The target is a universal stress protein from a Gammaproteobacteria bacterium.

Target sequence: MAETHATFNKILVPVDCTEPRQEVIDYAVELAQQHNGELVLLYVVESPIFPVEMMDIDLRMEEVAEHAGQRLATLVEQAIGNAANARHLVAQGSISDQIVATADRESVDVIVMATDEHSEIRKFLVGSITERVVRHAHQPVLALHVKTS

Starting binder: EDVLEVTLFFNLDDGLAYLRARFDIEKKELTAERFSPDPDDDTPEFFAAYMDLLASSFRDYVKNEDDYPRYFRYVDDDDDDDDDDQ

Computed backbone of the complex, before any changes:
């Protein structure tokens, strides 16, 4: 019989802590349980463009990143708890660039994302986060789309 | 319409490939398709390693696990049983 192989041992799940997509988290938990894998939840704090004279912005971005880490840890505890092996990471910068870079750095096997866009990549909004990740990631990208009428 | 759609994208050297499944929750109907820009990569063996990944999306809606291979059957021209070839 087919084995559920260890090739899916590390699963990157980008999340928006302000609007978490529970269907993506639930899917990722099931996948991790099925493959005895580790979930890596990633929240990217997008870096705003600020004038140079706002030099203390870097200190505030560090504080924002620490607060984001606490919110993400709370999300992991509340949404996942002990149902799966999970850890969290916070990054700063371009959302799509940081997802791709984190996938490479952490050697993940798959990236799991939610999308509201069309299933055909040619119909994605140009420059959307999902389109950019799909076109640049070296790992497979699983796009989960739930259509509700 | 409650439709769960999952697409697995692979960014290959020759272009973007995908394996896609749709499940209509009310009708309990599953369809699947696949695409590869290189015909040598468009094989069941290439995609089989990822079948369990897609199947996880529908486990709560499929009560009999022996049905999973049937639910991921390729829906294409090979299902033209109504084409009588007459």
């Amino acid at each position: 019989m087919a084995e559920t192989h260890a090739t899916f041992n590390k699963i990157l799940v980008p999340v928006d802590c302000t609007e978490p997509r529970q269907e993506v988290i639930d899917y990722a938990v099931e996948l991790a349980q099925q493959h005895n894998g580790e979930l890596v939840l990633l929240y990217v704090v997008e870096s705003p463009i600020f004038p140079v004279e706002m030099m203390d912005i870097d200190l505030r971005m560090e504080e924002v990143a620490e607060h984001a880490g606490q919110r993400l840890a709370t999300l992991v505890e509340q949404a996942i708890g002990n149902a799966a092996n999970a850890r969290h990471l916070v990054a700063q910068g371009s959302i799509s660039d940081q997802i791709v870079a984190t996938a490479d750095r952490e050697s993940v096997d798959v990236i799991v994302m939610a999308t509201d866009e069309h299933s055909e990549i040619r119909k994605f909004l140009v420059g959307s986060i999902t389109e950019r990740v799909v076109r640049h990631a070296h790992q497979p990208v699983l796009a989960l789309h739930v259509k509700t009428s | 319409e409650d439709v769960l759609e999952v697409t697995l994208f692979f960014n290959l050297d020759d272009g973007l490939a995908y394996l896609r499944a749709r499940f209509d929750i009310e009708k309990k109907e599953l369809t699947a398709e696949r695409f590869s820009p290189d015909p040598d990569d468009d094989t069941p063996e290439f995609f089989a390693a990822y079948m369990d990944l897609l199947a996880s999306s529908f486990r709560d809606y499929v009560k009999n696990e022996d049905d999973y291979p049937r639910y991921f059957r390729y829906v294409d021209d090979d299902d033209d049983d109504d084409d009588d070839d007459q």

All structures and outcomes here are computed predictions, and none has been measured.

## Trial 1

Problem: Binder E1, at the chain's tip, rests against target S149. What does E1S do?

Solution: Predicted affinity is essentially unchanged, and the starting design remains the current lead. S1 only grazes target K147, suggesting that the glutamate contributes little.

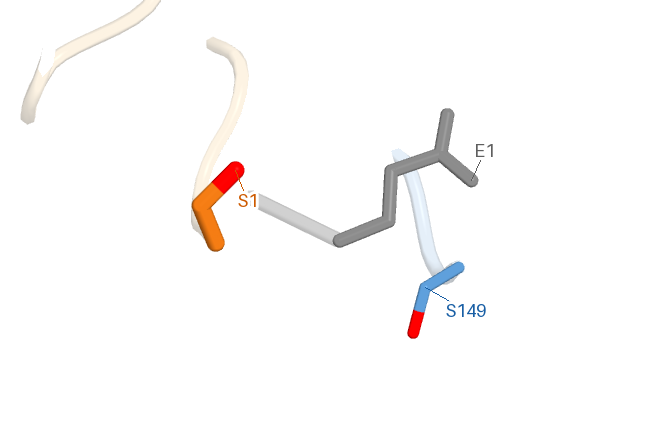
E1S near target S149, with the old side chain gray, the new one orange and target residues blue. Dashes in these pictures mark polar contacts in a single prediction; the text counts only contacts that most of the models share.

## Trial 2

Problem: Binder L16 packs against target I121 and V134, L54 brushes target Y27, and D78 has no lasting contact. How do L16I, L54H and D78P fare together?

Solution: Predicted affinity decreases sharply, and no reliable pose emerges. Altered branching at 16 or a polar ring at 54 could disturb hydrophobic packing, but the causes cannot be separated.

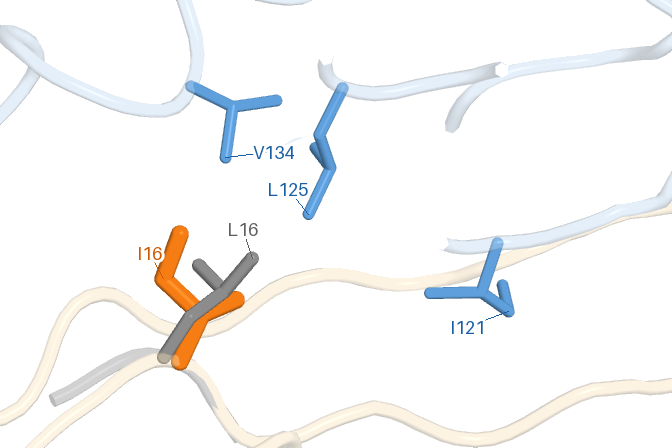
L16I with target I121, L125 and V134.

## Trial 3

Problem: Binder F9, in the first strand, packs against target I121, V134 and A143 and pairs its backbone with V141. What follows from F9E?

Solution: The variant is predicted to bind far worse, with no dependable placement. Burying a carboxylate among nonpolar side chains is probably costly, as is losing the ring's packing.

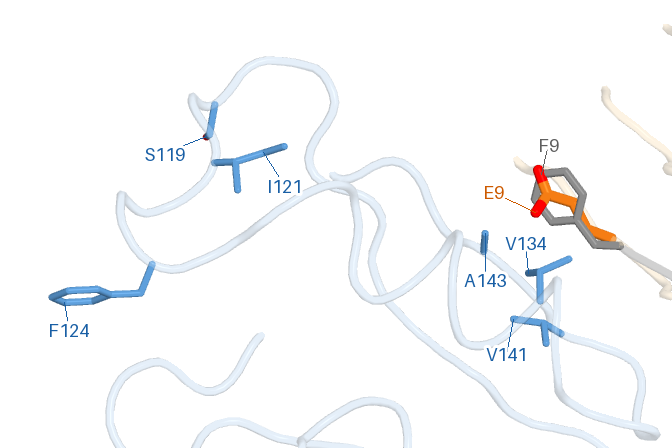
F9E with target I121, F124, V134, V141 and A143.

## Trial 4

Problem: Binder E1 meets target S149, D2 has no steady partner, and L4 skims target L144. What comes of E1D, D2E and L4V?

Solution: The score hardly moves, so the current lead stays. The new residues only graze the target's last strand and tail, and binder S56 loses its hydrogen bond to target Q34. This end seems to tolerate conservative mutations.

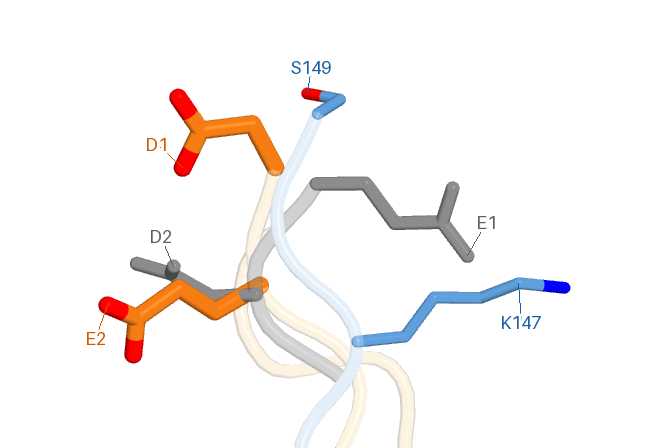
E1D and D2E near target K147 and S149, with the old binder laid onto the new pose.

## Trial 5

Problem: Binder E5 hydrogen-bonds to target S119 and H145, also pairing backbones with H145. Binder L8 packs against target P140 and L142, while D2 is free. What do D2E, E5Y and L8Y do?

Solution: They are predicted to destabilize the complex severely, leaving no credible pose. D2E was tolerated earlier, so suspicion falls on the tyrosines, either of which might crowd the paired strands.

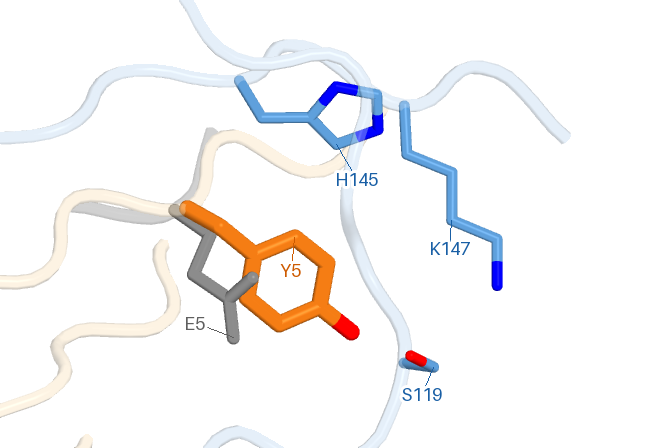
E5Y with target S119, H145 and K147.

## Trial 6

Problem: Binder E1 touches target S149, D2 has no regular partner, and E5 bonds to target S119 and H145. How does the combination E1D, D2N and E5N compare?

Solution: It is inferior by the score. D1 and N2 make no steady contact, and N5 keeps its backbone pairing and packing with H145 but lacks the side-chain hydrogen bonds. The binder shifts, rearranging its helix's contacts. The shorter, neutral N5 may be responsible, though it is not tested alone.

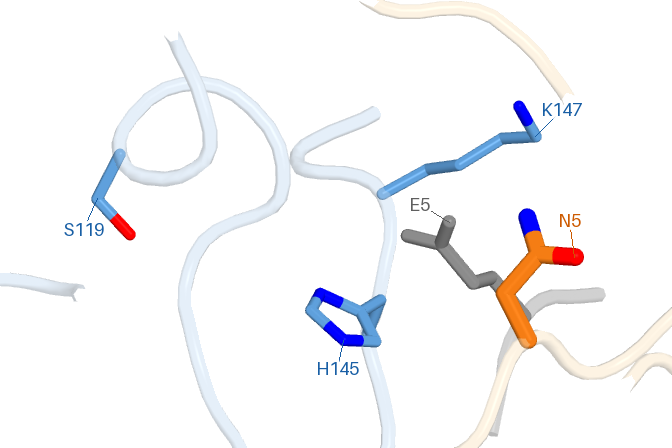
E5N with target S119, H145 and K147.

## Trial 7

Problem: Binder N11 hydrogen-bonds to the backbone of target R135. What happens with N11I?

Solution: Predicted affinity decreases greatly. I11 merely brushes target V134, R135 and A137, and binder E5 loses its bond to target S119. Isoleucine's side chain cannot hydrogen-bond, so the strand probably loses an anchor at its end.

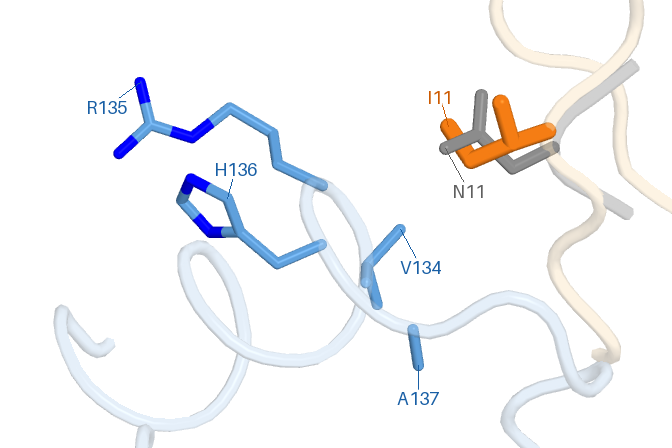
N11I with target V134, R135, H136 and A137.

## Trial 8

Problem: Binder F10 lies against target P140. What is the effect of F10S?

Solution: The variant is predicted to bind worse. S10 has no lasting contact, the pose shifts, and binder V6 leaves target L142, although binder F9 gains target F124. Aromatic rings pack well against proline, and serine is probably too small to substitute.

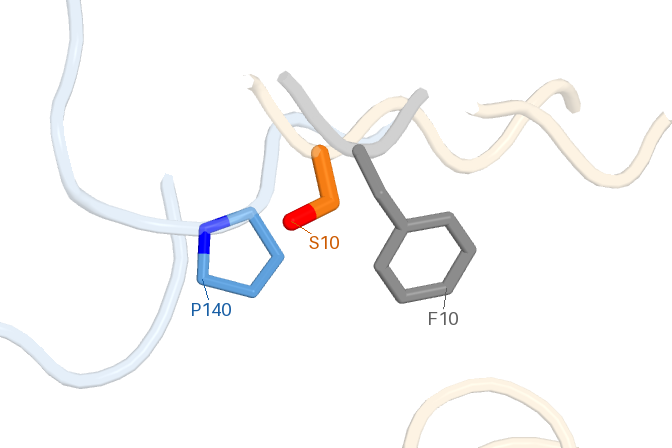
F10S beside target P140.

## Trial 9

Problem: Binder D60, on the helix, sits near the like-charged target E30. What does D60E change?

Solution: Predicted affinity holds level, and the mutation is not kept. E60 still puts a negative charge beside E30, so any repulsion presumably persists.

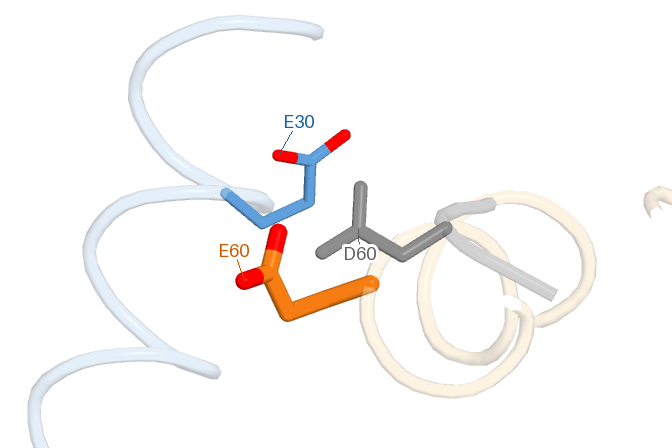
D60E beside target E30.

## Trial 10

Problem: Binder E5 bonds to target S119 and H145, while on the helix L53 packs against target F8 and L54 grazes target Y27. How do E5N, L53Y and L54D fare?

Solution: The variant is far inferior by the score and has no trustworthy pose. E5N already appeared in an unfavorable combination, and D54 adds charge to a largely nonpolar helix face. Each mutation's share is unknown.

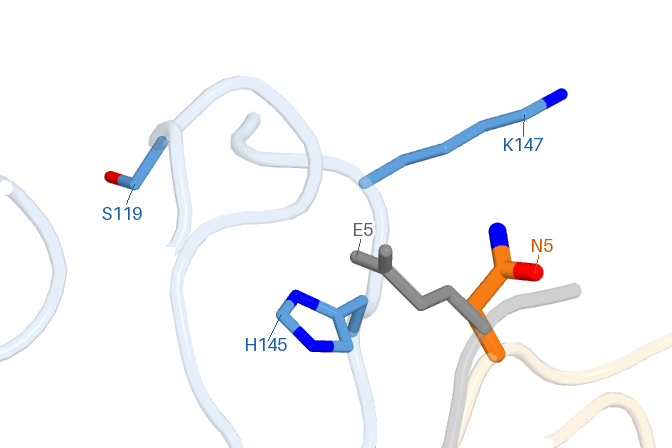
E5N with target S119, H145 and K147.

## Trial 11

Problem: Binder V6 packs against target L142. What results from V6L?

Solution: The variant is predicted to bind about equally well and is not adopted. L6 also reaches target Y27 and L144, but the pose shifts and binder E5 loses its bond to target S119. The extra packing may be offset by the adjustment needed to fit it.

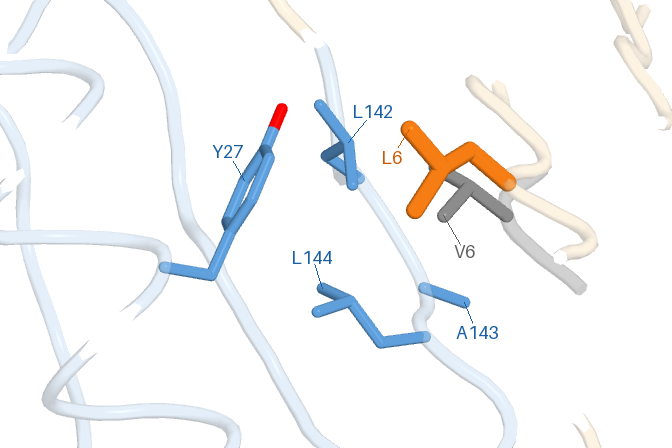
V6L with target Y27, L142, A143 and L144.

## Trial 12

Problem: Binder D52, on the helix, has no steady target contact. Does D52E matter?

Solution: The score is about the same, and the current lead stands. E52 finds no partner either, so exchanging acids here probably leaves the interface undisturbed.

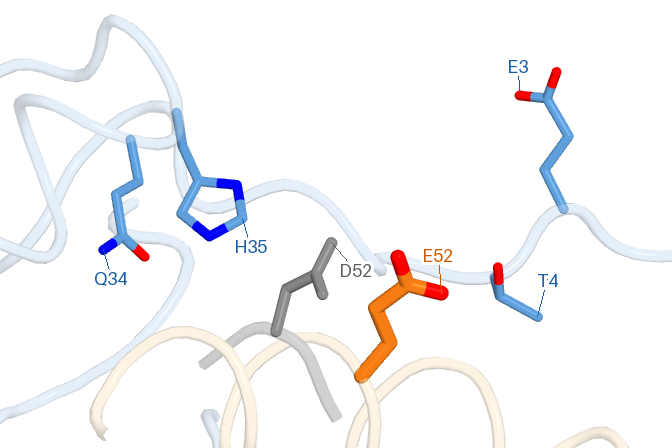
D52E with target E3, T4, Q34 and H35.

## Trial 13

Problem: Binder D2 makes no lasting contact with the target. What does D2N do alone?

Solution: Predicted affinity is little changed, so D2 stays. N2 is likewise unengaged, binder F9 gains target F124, and binder E5 loses its bond to target S119. That bond appears dispensable, and D2N alone seems unlikely to explain trial 6.

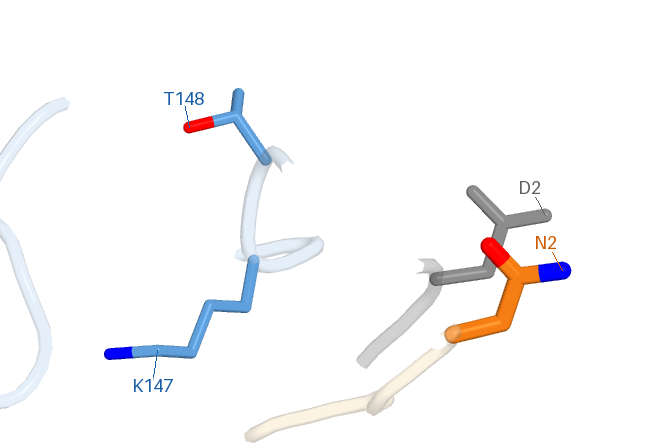
D2N near target K147 and T148.

## Trial 14

Problem: Binder N11 offers its amide to the backbone of target R135. How does N11F perform?

Solution: It is predicted to destabilize the complex greatly, and no convincing pose remains. Phenylalanine, like isoleucine, cannot supply the hydrogen bond, which suggests that nonpolar bulk is no replacement for it.

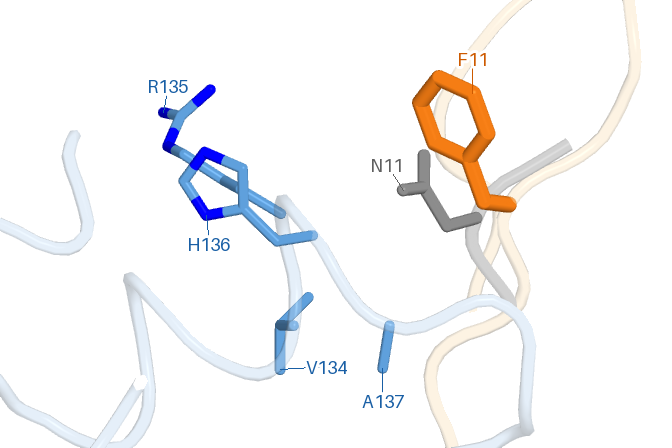
N11F with target V134, R135, H136 and A137.

## Trial 15

Problem: Binder F9 packs against target I121, V134 and A143, L53 meets target F8, and L54 skims target Y27. What comes of F9L, L53H and L54F?

Solution: Predicted affinity decreases steeply, with no reliable placement. Leucine may underfill the space that F9 occupies, and histidine may be too polar at 53, but no single mutation can be blamed.

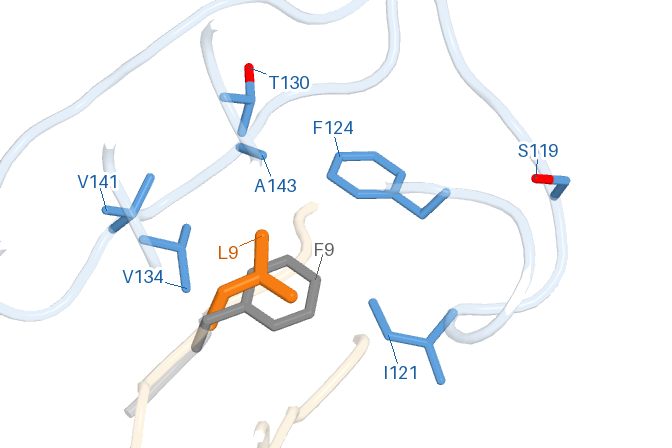
F9L with target I121, F124, V134, V141 and A143.

## Trial 16

Problem: Binder E1 touches target S149, L53 packs against target F8, and D60 lies near target E30. What do E1S, L53W and D60K do together?

Solution: The variant is predicted to bind better and becomes the current lead. W53 packs against target F8, L31 and L142 and hydrogen-bonds to H35, K60 forms a salt bridge with E30, and S1 makes only glancing contacts. The pose shifts, with binder E5, S56 and S57 losing contacts to target S119, Q34 and Y27, respectively. E1S was neutral alone, so the broad indole, the charge reversal or both probably account for the gain.

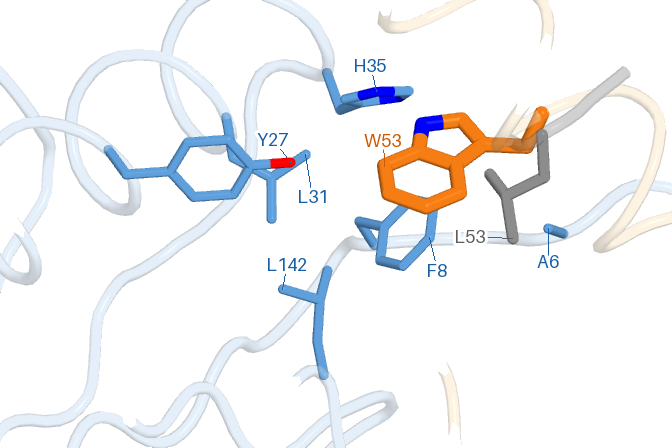
L53W with target F8, L31, H35 and L142, with the old binder laid onto the new pose.

## Trial 17

Problem: Binder F35, in the third strand, has no steady target contact. What does F35S do to the current lead?

Solution: Predicted affinity increases, and the mutation is kept. S35 makes no lasting contact either, so contacts do not explain the gain. An effect on the binder's own fold is possible.

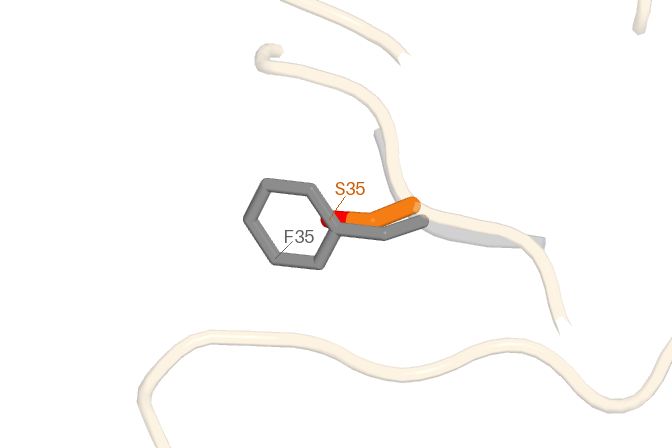
F35S, with no target residue close enough to be drawn.

## What the target wants

The best design carries E1S, F35S, L53W and D60K. It is predicted to bind far better than the start, with a confidently modelled interface.

Final binder: SDVLEVTLFFNLDDGLAYLRARFDIEKKELTAERSSPDPDDDTPEFFAAYMDWLASSFRKYVKNEDDYPRYFRYVDDDDDDDDDDQ

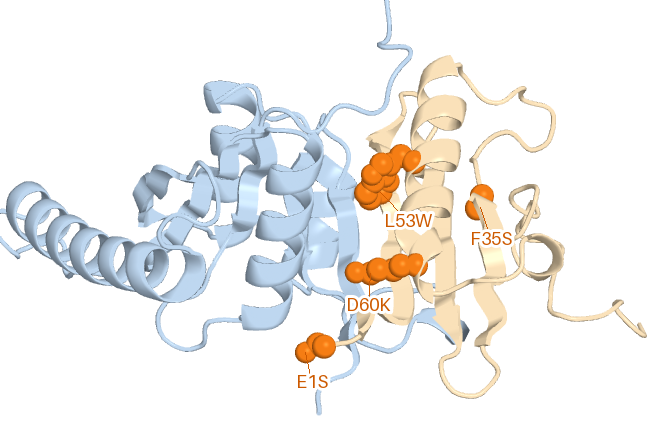
The final complex, with the target pale blue, the binder pale orange and side chains that differ from the start as orange spheres.

The predictions favor a binder strand that pairs its backbone with target V141, A143, H145 and K147. Along it, they favor aliphatic residues at binder 6 and 8 against target L142, phenylalanine at 9 against target F124, V134 and A143, and another ring at 10 against target P140. Binder 11 does best with an asparagine that bonds to the backbone of target R135, and binder L16 adds packing against target V134.

On the helix, the favored combination has tryptophan at binder 53, meeting target A6, F8, L31, H35 and L142, and lysine at 60, although the salt bridge to target E30 is not evident in the final model.

The predictions disfavor an acid at binder 9, serine at 10 and nonpolar residues at 11. Replacing binder E5 or L54 also fares poorly, though only combinations test this. Modest mutations at binder 1, 2, 4 and 52 make little predicted difference.